A methionine on a β-strand sat at the heart of this site, its flexible, nonpolar side chain within reach of more than one binder loop. It belonged to the target, a DUF2948 family protein from Alphaproteobacteria, and the binder was a nanobody.

Target sequence: MNDRQKLAALDLADLTVLSSLLQDATVLVGDMGYDAEAEQFMLVAARFITEDDHNRRRLMGVNIDGVKRARRYGIDLNRKEDVLSLLSVTFSGMSVDLTFSGDAMLTLETDQIRVFAADLDEGWVTGFQPSHNSD

Starting nanobody: EVQLVESGGGQVETGGSLRLSCQASGSTSRINLMAWFRQRPGKEREFVATIMLRNDSATYGSSVKGRFTISRDNAKSTVYLQMNSLKPEDTAVYYCYAMYGRGESWGQGTQVTVSS

Here is the predicted structure of the unmutated complex.
Amino acid sequence: MNDRQKLAALDLADLTVLSSLLQDATVLVGDMGYDAEAEQFMLVAARFITEDDHNRRRLMGVNIDGVKRARRYGIDLNRKEDVLSLLSVTFSGMSVDLTFSGDAMLTLETDQIRVFAADLDEGWVTGFQPSHNSD
Amino acid sequence: EVQLVESGGGQVETGGSLRLSCQASGSTSRINLMAWFRQRPGKEREFVATIMLRNDSATYGSSVKGRFTISRDNAKSTVYLQMNSLKPEDTAVYYCYAMYGRGESWGQGTQVTVSS
């Protein structure tokens, strides 16, 4: 079994690989953030480890640089415990777009692809996933 | 480049508490996530906790949920791990981790030993 994944995505081919790794990943609304001063967008996603075995997930941190503006559609940032299912990550030439189920979308305005992503944990079987509270 | 230095490790009895610290230096304005990992004797390195630095959103591994708390000091590029109700199974080398724009960094680790 391959261990930890990490990826620096700098072009469309790299972004396609990243989108495949994140297909059907779950993202809590509270696990995403945009820093306008640093021009960085960050999320943490629970991605599938193997596409042949959908019983295991792994946290992946995803940082997107050079983001001049972040726009959201169909996402209520106040509902931090809402879970989104990530369908694709694409680049239009003017934005990196994250498309989620339920017509939710993030549009990250940038003219280039500069993404770093890395697995953050060893993975778990569904039902033993990491938790956001310390109690 | 980002450098990470852990401190606060040591020996403690079962049921006790420790607080680990991780000081970041270098290009610290580019760090957007910090985390703690641990490696227990004879085991693979495992996830303990993460914190997103922009909004303080924290996530915990199932084995430490309810006992450990990750936090940070806004002024000092420092992340903490408060470890309560410690068990012998928490004996490990604890590693600090940071993700920043173009990469990641690991600390060299601090030993925590929990005696029966």

Every structure and binding outcome here was computed, not measured. Numbering runs sequentially along each chain and follows no antibody scheme.

That methionine was M42. At the start, the binder's N32 and L33 in CDR1 and M99 in CDR3 all lay against it. CDR2 met the target around D31 and V44, while the framework reached L120 and S131. Each round mutated the running best and was compared with it.

## Round 1: positions 33, 52 and 56

When introduced together, L to I at position 33, M to I at position 52 and D to G at position 56 were predicted to improve binding. In CDR1, I33 kept the leucine's contacts with the target's M42 and L120. In CDR2, I52 still rested on the target's D31 and V44 but left its M32, and position 56 had no lasting contact either way. Nearby, the binder's E46 no longer faced the like charge of the target's E122. No single mutation could take the credit, and all three were carried forward.

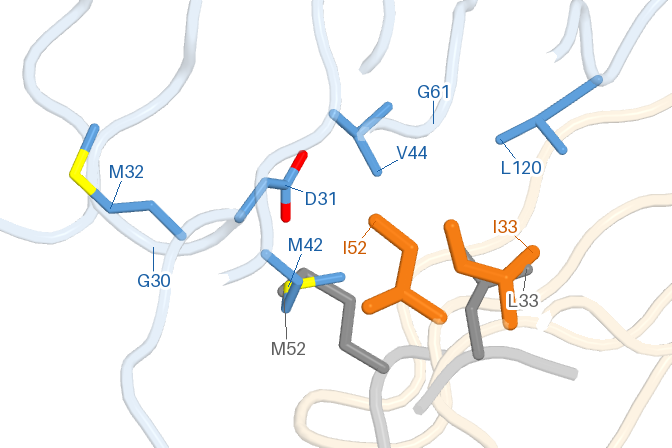
M to I at position 52 and L to I at position 33 near the target's D31, M42, V44 and L120, with old side chains gray, new ones orange and target residues blue. Dashes in these pictures mark polar contacts in a single prediction; some don't hold up in repeat predictions, and the text doesn't count them.

## Round 2: position 55

The computed expectation was that N to A at position 55 weakened binding. This CDR2 asparagine had hydrogen-bonded to the target's D31 and G30 backbone, whereas alanine only grazed G30. The binder's S57 picked up a bond to D31, but that apparently did not make up for losing the amide. N55 stayed.

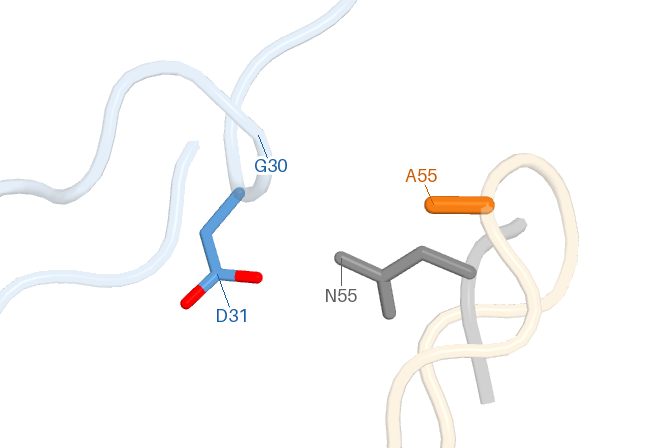
N to A at position 55, beside the target's G30 and D31.

## Round 3: position 99

In CDR3, M to L at position 99 gave much weaker predicted binding. Both side chains lay on the target's G61, N63 and F116, so the contacts did not explain the loss. Glycine leaves a shallow hollow on a strand, and unbranched methionine may have fitted it better than forked leucine. M99 was retained.

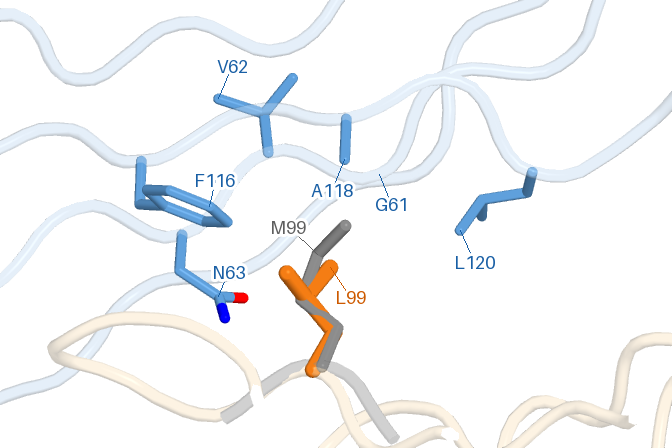
M to L at position 99, with the target's G61, N63, F116 and A118.

## Round 4: position 54

Placed in CDR2, R to V at position 54 was predicted to improve binding. In the running best, arginine had touched the target's G33 and hydrogen-bonded to its M32 backbone. Valine gave up that bond but nestled against G33, D35 and M42, suggesting that a compact nonpolar group suited this surface better than a long charged one. The binder's I33 also moved from the target's L120 to G61. V54 joined the running best.

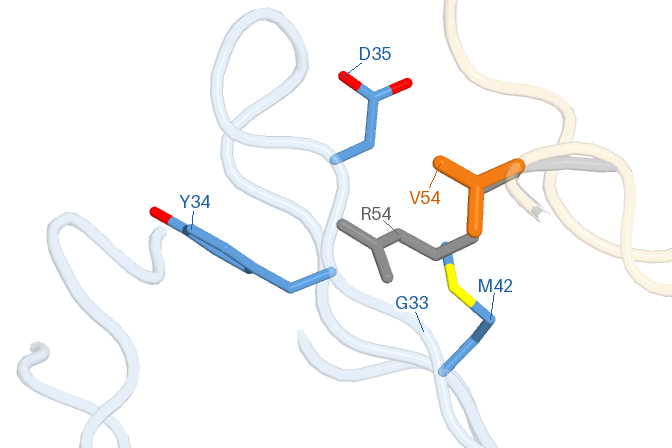
R to V at position 54, with the old binder overlaid on the new pose, near the target's G33, Y34, D35 and M42.

## Round 5: positions 30, 32 and 33

The prediction for R to S at position 30, N to Y at position 32 and I to V at position 33 was a large loss of binding. Serine forfeited the arginine's salt bridge with the target's D65. Tyrosine lost the asparagine's hydrogen bond to N63 and reached across M42, L43 and V44 to the target backbone at D31 and M32. Valine left M42 and G61 for L120, and the whole pose shifted. The bulky ring may have forced that move, but the three effects could not be separated. None was kept.

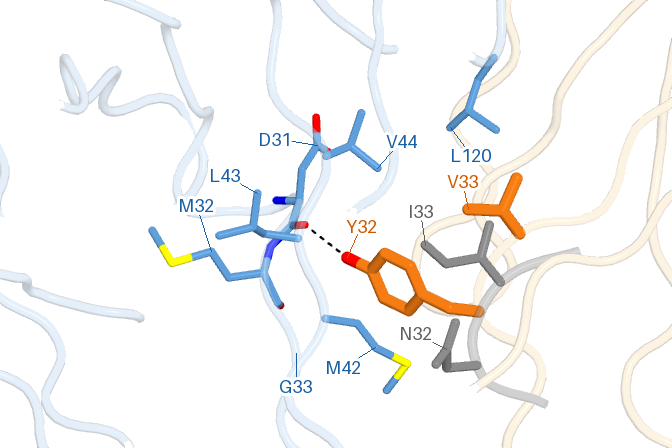
N to Y at position 32 and I to V at position 33, among the target's D31, M32, M42, V44 and L120.

## Round 6: position 99

M to L at position 99, now alongside V54, weakened predicted binding. Methionine had spanned the target's G61, F116 and A118, while leucine missed A118. The penalty was milder than in round 3, but two backgrounds now pointed to a preference for methionine's reach and flexibility. M99 remained.

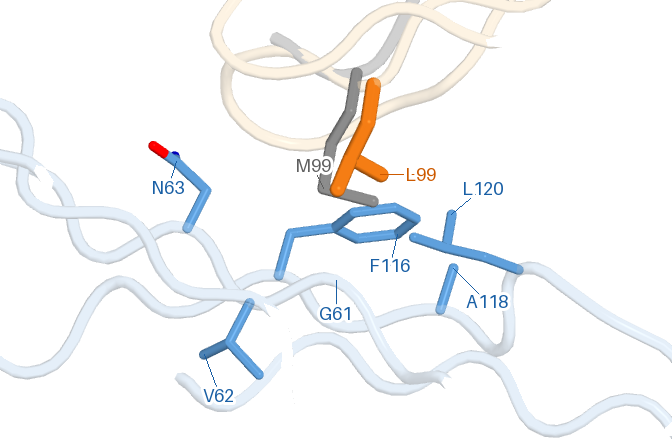
M to L at position 99, facing the target's G61, F116 and A118.

## Round 7: position 32

When introduced into CDR1, N to G at position 32 was predicted to strengthen binding. Asparagine had leaned on the target's M42 and hydrogen-bonded to N63, whereas glycine only brushed these and Q40. Meanwhile the binder's V54 reached the target's Y34, M99 reached N63, and T59 reached P130. Removing a side chain may have let its neighbors settle closer. G32 was carried forward.

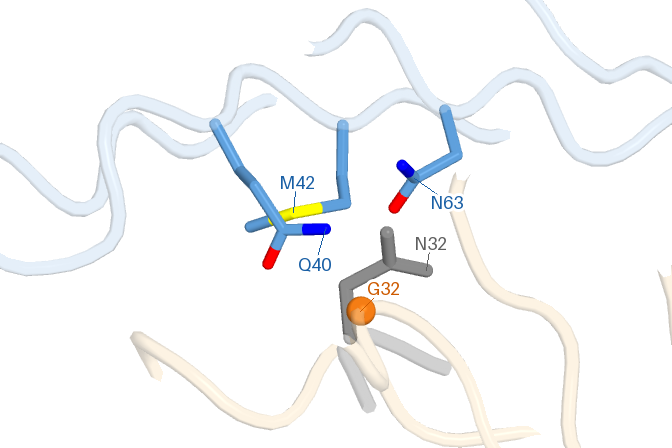
N to G at position 32, over the target's Q40, M42 and N63.

## Round 8: position 33

The expectation for I to L at position 33 was essentially unchanged binding. Leucine held on to the target's M42 and exchanged G61 for L120. Either isomer seemed able to cover this nonpolar patch, which hinted that round 1 owed little to this position. I33 stayed.

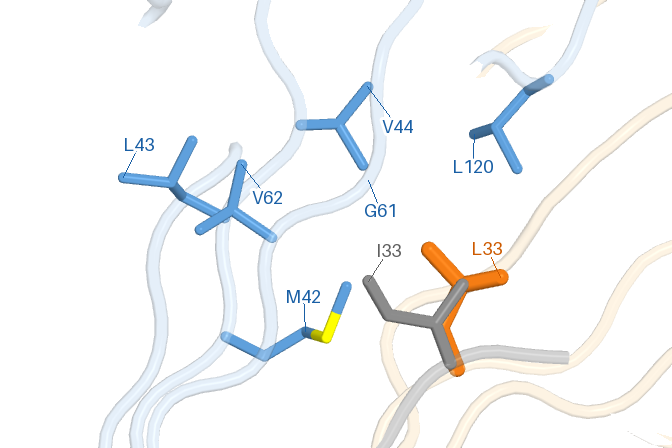
I to L at position 33, near the target's M42, G61 and L120.

## Round 9: position 102

In CDR3, R to Y at position 102 left predicted binding about where it was. Arginine had scarcely reached the target's F116, while tyrosine lay against L10 and R114. Added contact at this edge apparently brought no net benefit, and R102 was retained.

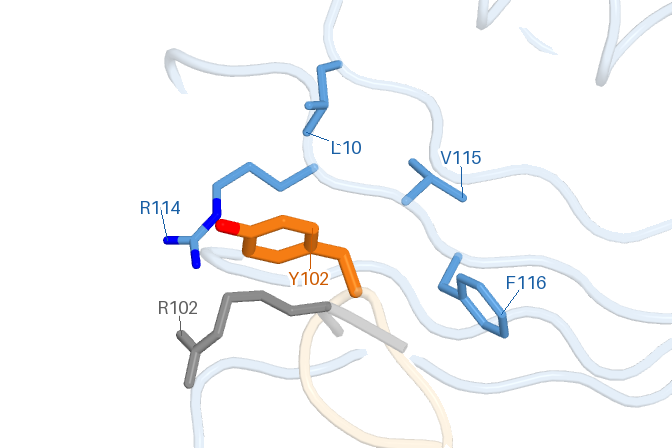
R to Y at position 102, with the target's L10, R114 and F116.

## Round 10: position 32

Introducing G to S at position 32 had no clear effect on predicted binding. Where glycine had made only glancing contact, serine touched the target's M42 and restored a hydrogen bond to N63. Since asparagine had made that bond too, small size seemed to matter more than the bond. G32 remained.

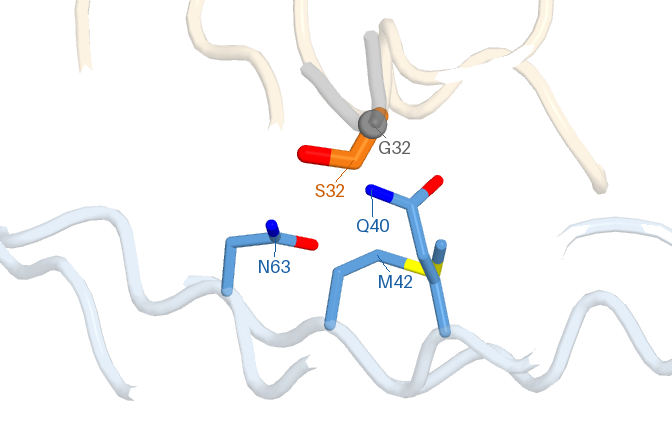
G to S at position 32, beside the target's Q40, M42 and N63.

## Round 11: positions 33, 57 and 101

Together, I to V at position 33, S to F at position 57 and G to R at position 101 were expected to weaken binding greatly. Valine kept the target's M42 but traded G61 for V44. Phenylalanine replaced the serine's hydrogen bonds to G30 and D31 with packing on those residues and K80. Where glycine had skimmed the surface, arginine formed a salt bridge with the target's D65 but also approached the positive R114. Elsewhere, the binder's T50, I52 and V54 lost nonpolar contacts. The blame could not be assigned to one mutation, and all were dropped.

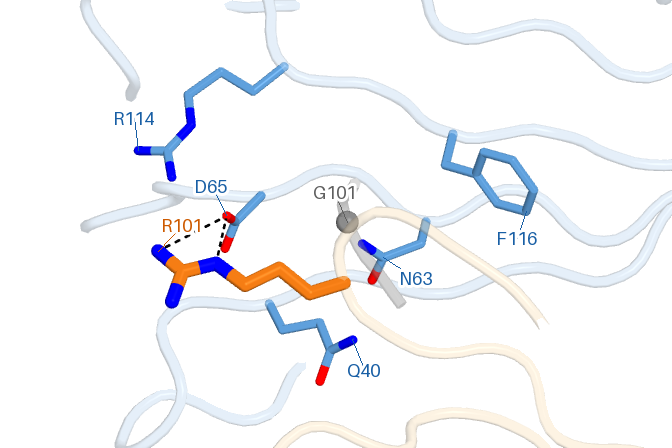
G to R at position 101, among the target's N63, D65, R114 and F116.

## Round 12: position 29

In CDR1, S to L at position 29 left modeled binding much as it was. Serine had only grazed the target's A38 and Q40, and leucine found no consistent partner. A nonpolar side chain presumably had nothing to bury against here, and S29 stayed.

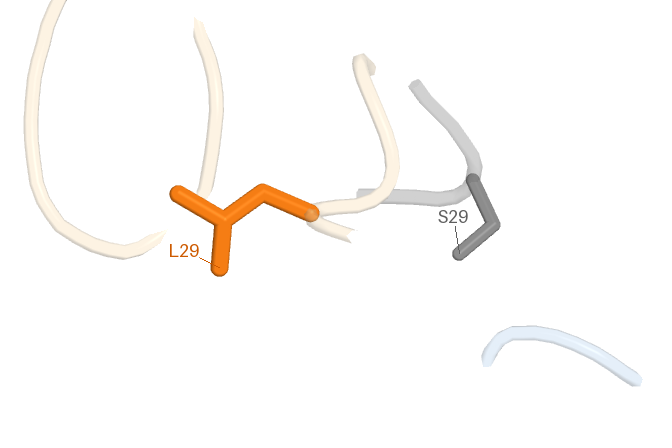
S to L at position 29, with the old binder overlaid on the new pose and no target residue close enough to draw.

## Round 13: position 52

When placed in CDR2, I to L at position 52 was predicted to make little difference. Leucine preserved the isoleucine's contacts with the target's D31, M42 and V44 and added the target's M32. The patch seemed to accept either branching pattern, and I52 was kept.

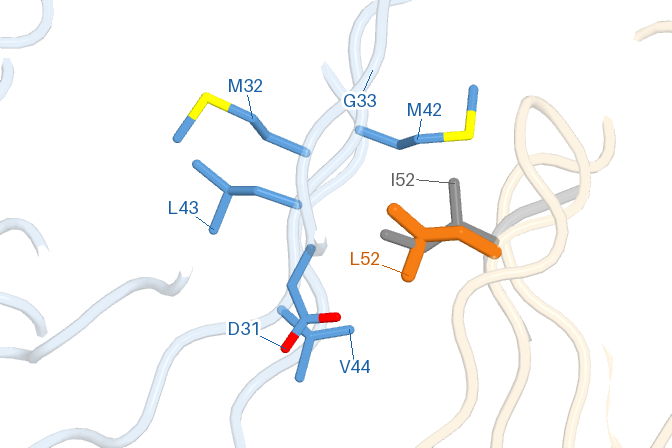
I to L at position 52, against the target's D31, M32, M42 and V44.

## Round 14: position 59

The computed outcome of T to L at position 59 was roughly unchanged binding. This CDR2 threonine had rested on the target's L59 and P130, whereas leucine met V44, S131 and H132. One set of contacts apparently substituted for the other, so the binder kept T59.

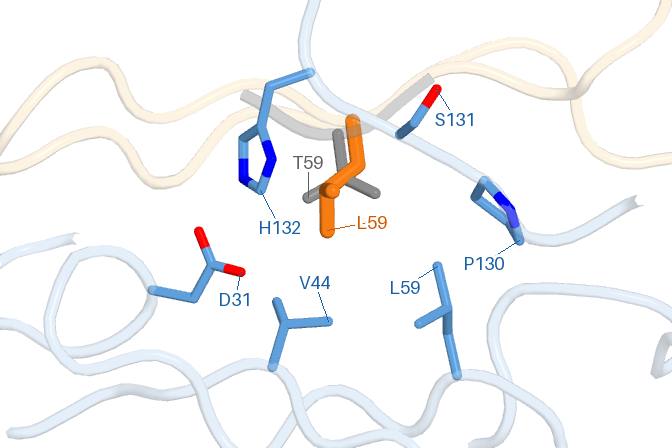
T to L at position 59, near the target's V44, L59, P130, S131 and H132.

## Round 15: position 57

In CDR2, S to A at position 57 left predicted binding about the same. Serine's hydrogen bonds to the target's D31 and G30 backbone gave way to a light touch. Exposed hydrogen bonds often gain little over bonds to water, which may explain the contrast with N55. The loss of these bonds alone was therefore an unlikely cause of the result in round 11. S57 stayed.

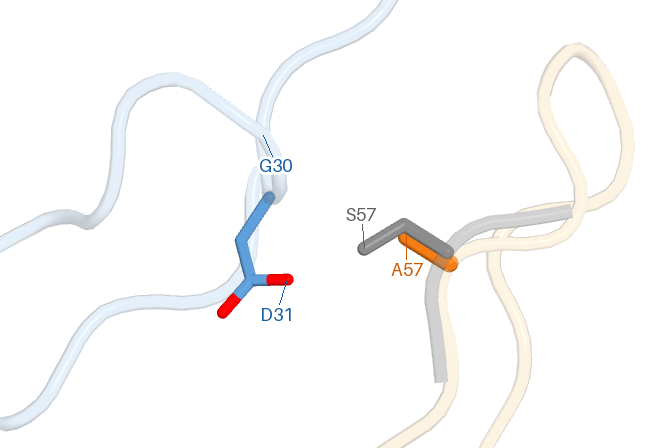
S to A at position 57, beside the target's G30 and D31.

## Round 16: position 32

Introducing G to M at position 32 was predicted to impair binding severely. Unlike glycine, methionine pressed on the target's D35, Q40 and M42. At the same time, the binder's I33 lost the target's G61, T50 lost L120, and V54 lost Y34. Bulk here probably propped the surfaces apart, consistent with the poor showing of the tyrosine-containing design. G32 was retained.

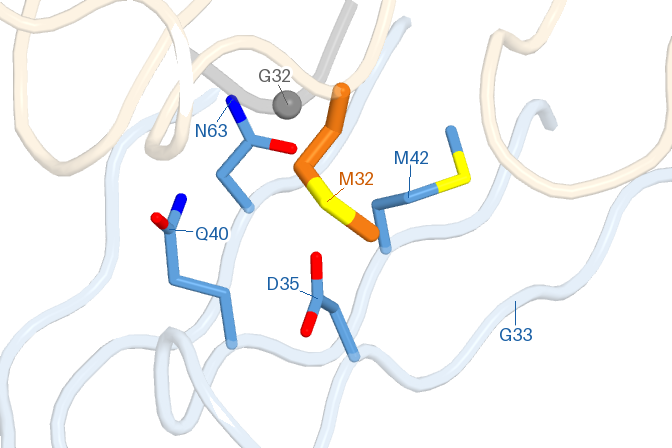
G to M at position 32, with the target's D35, Q40, M42 and N63.

## The overall best

The best design came from round 7 and combined G32, I33, I52, V54 and G56. Its predicted binding was far better than that of the starting nanobody, and its interface was modeled with confidence.

Final nanobody: EVQLVESGGGQVETGGSLRLSCQASGSTSRIGIMAWFRQRPGKEREFVATIILVNGSATYGSSVKGRFTISRDNAKSTVYLQMNSLKPEDTAVYYCYAMYGRGESWGQGTQVTVSS

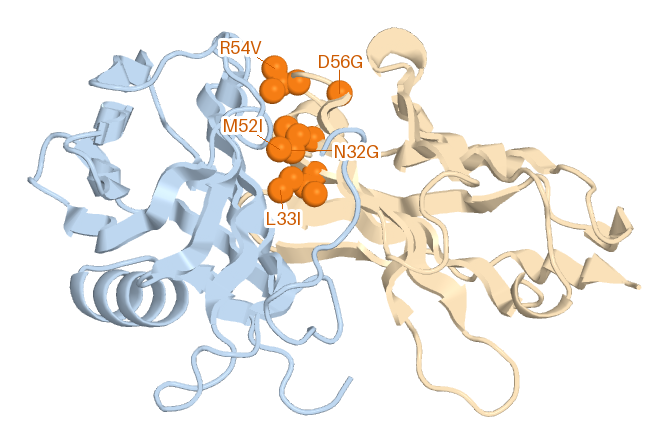
The final complex, with the target pale blue, the binder pale orange and side chains that differ from the start shown as orange spheres.

## What the target asked of a binder

The predictions favored close nonpolar cover over the target's M42, V44 and G61. On the binder, that meant isoleucine or leucine at positions 33 and 52, compact valine at 54, and methionine at 99 stretching toward the target's F116 and A118. Position 32 did best with glycine or serine.

Around this core, the predictions favored asparagine at binder position 55, hydrogen-bonding to the target's G30 to M32 stretch. The binder's R30 paired with the target's D65, E104 paired with R4 and K6, and F37, F47, T50 and Y97 gathered on L120, though none of these was tested alone. Binder positions 29, 57, 59 and 102 tolerated the single mutations tried, without gain.

The changes to avoid, on these predictions, were bulk at position 32, leucine at 99 and loss of the amide at 55. Valine at 33 and large residues at 57 and 101 remained suspect, having appeared only in unfavorable combinations. Overall, the models favored side chains sized to let the nonpolar core sit close to the target's strands.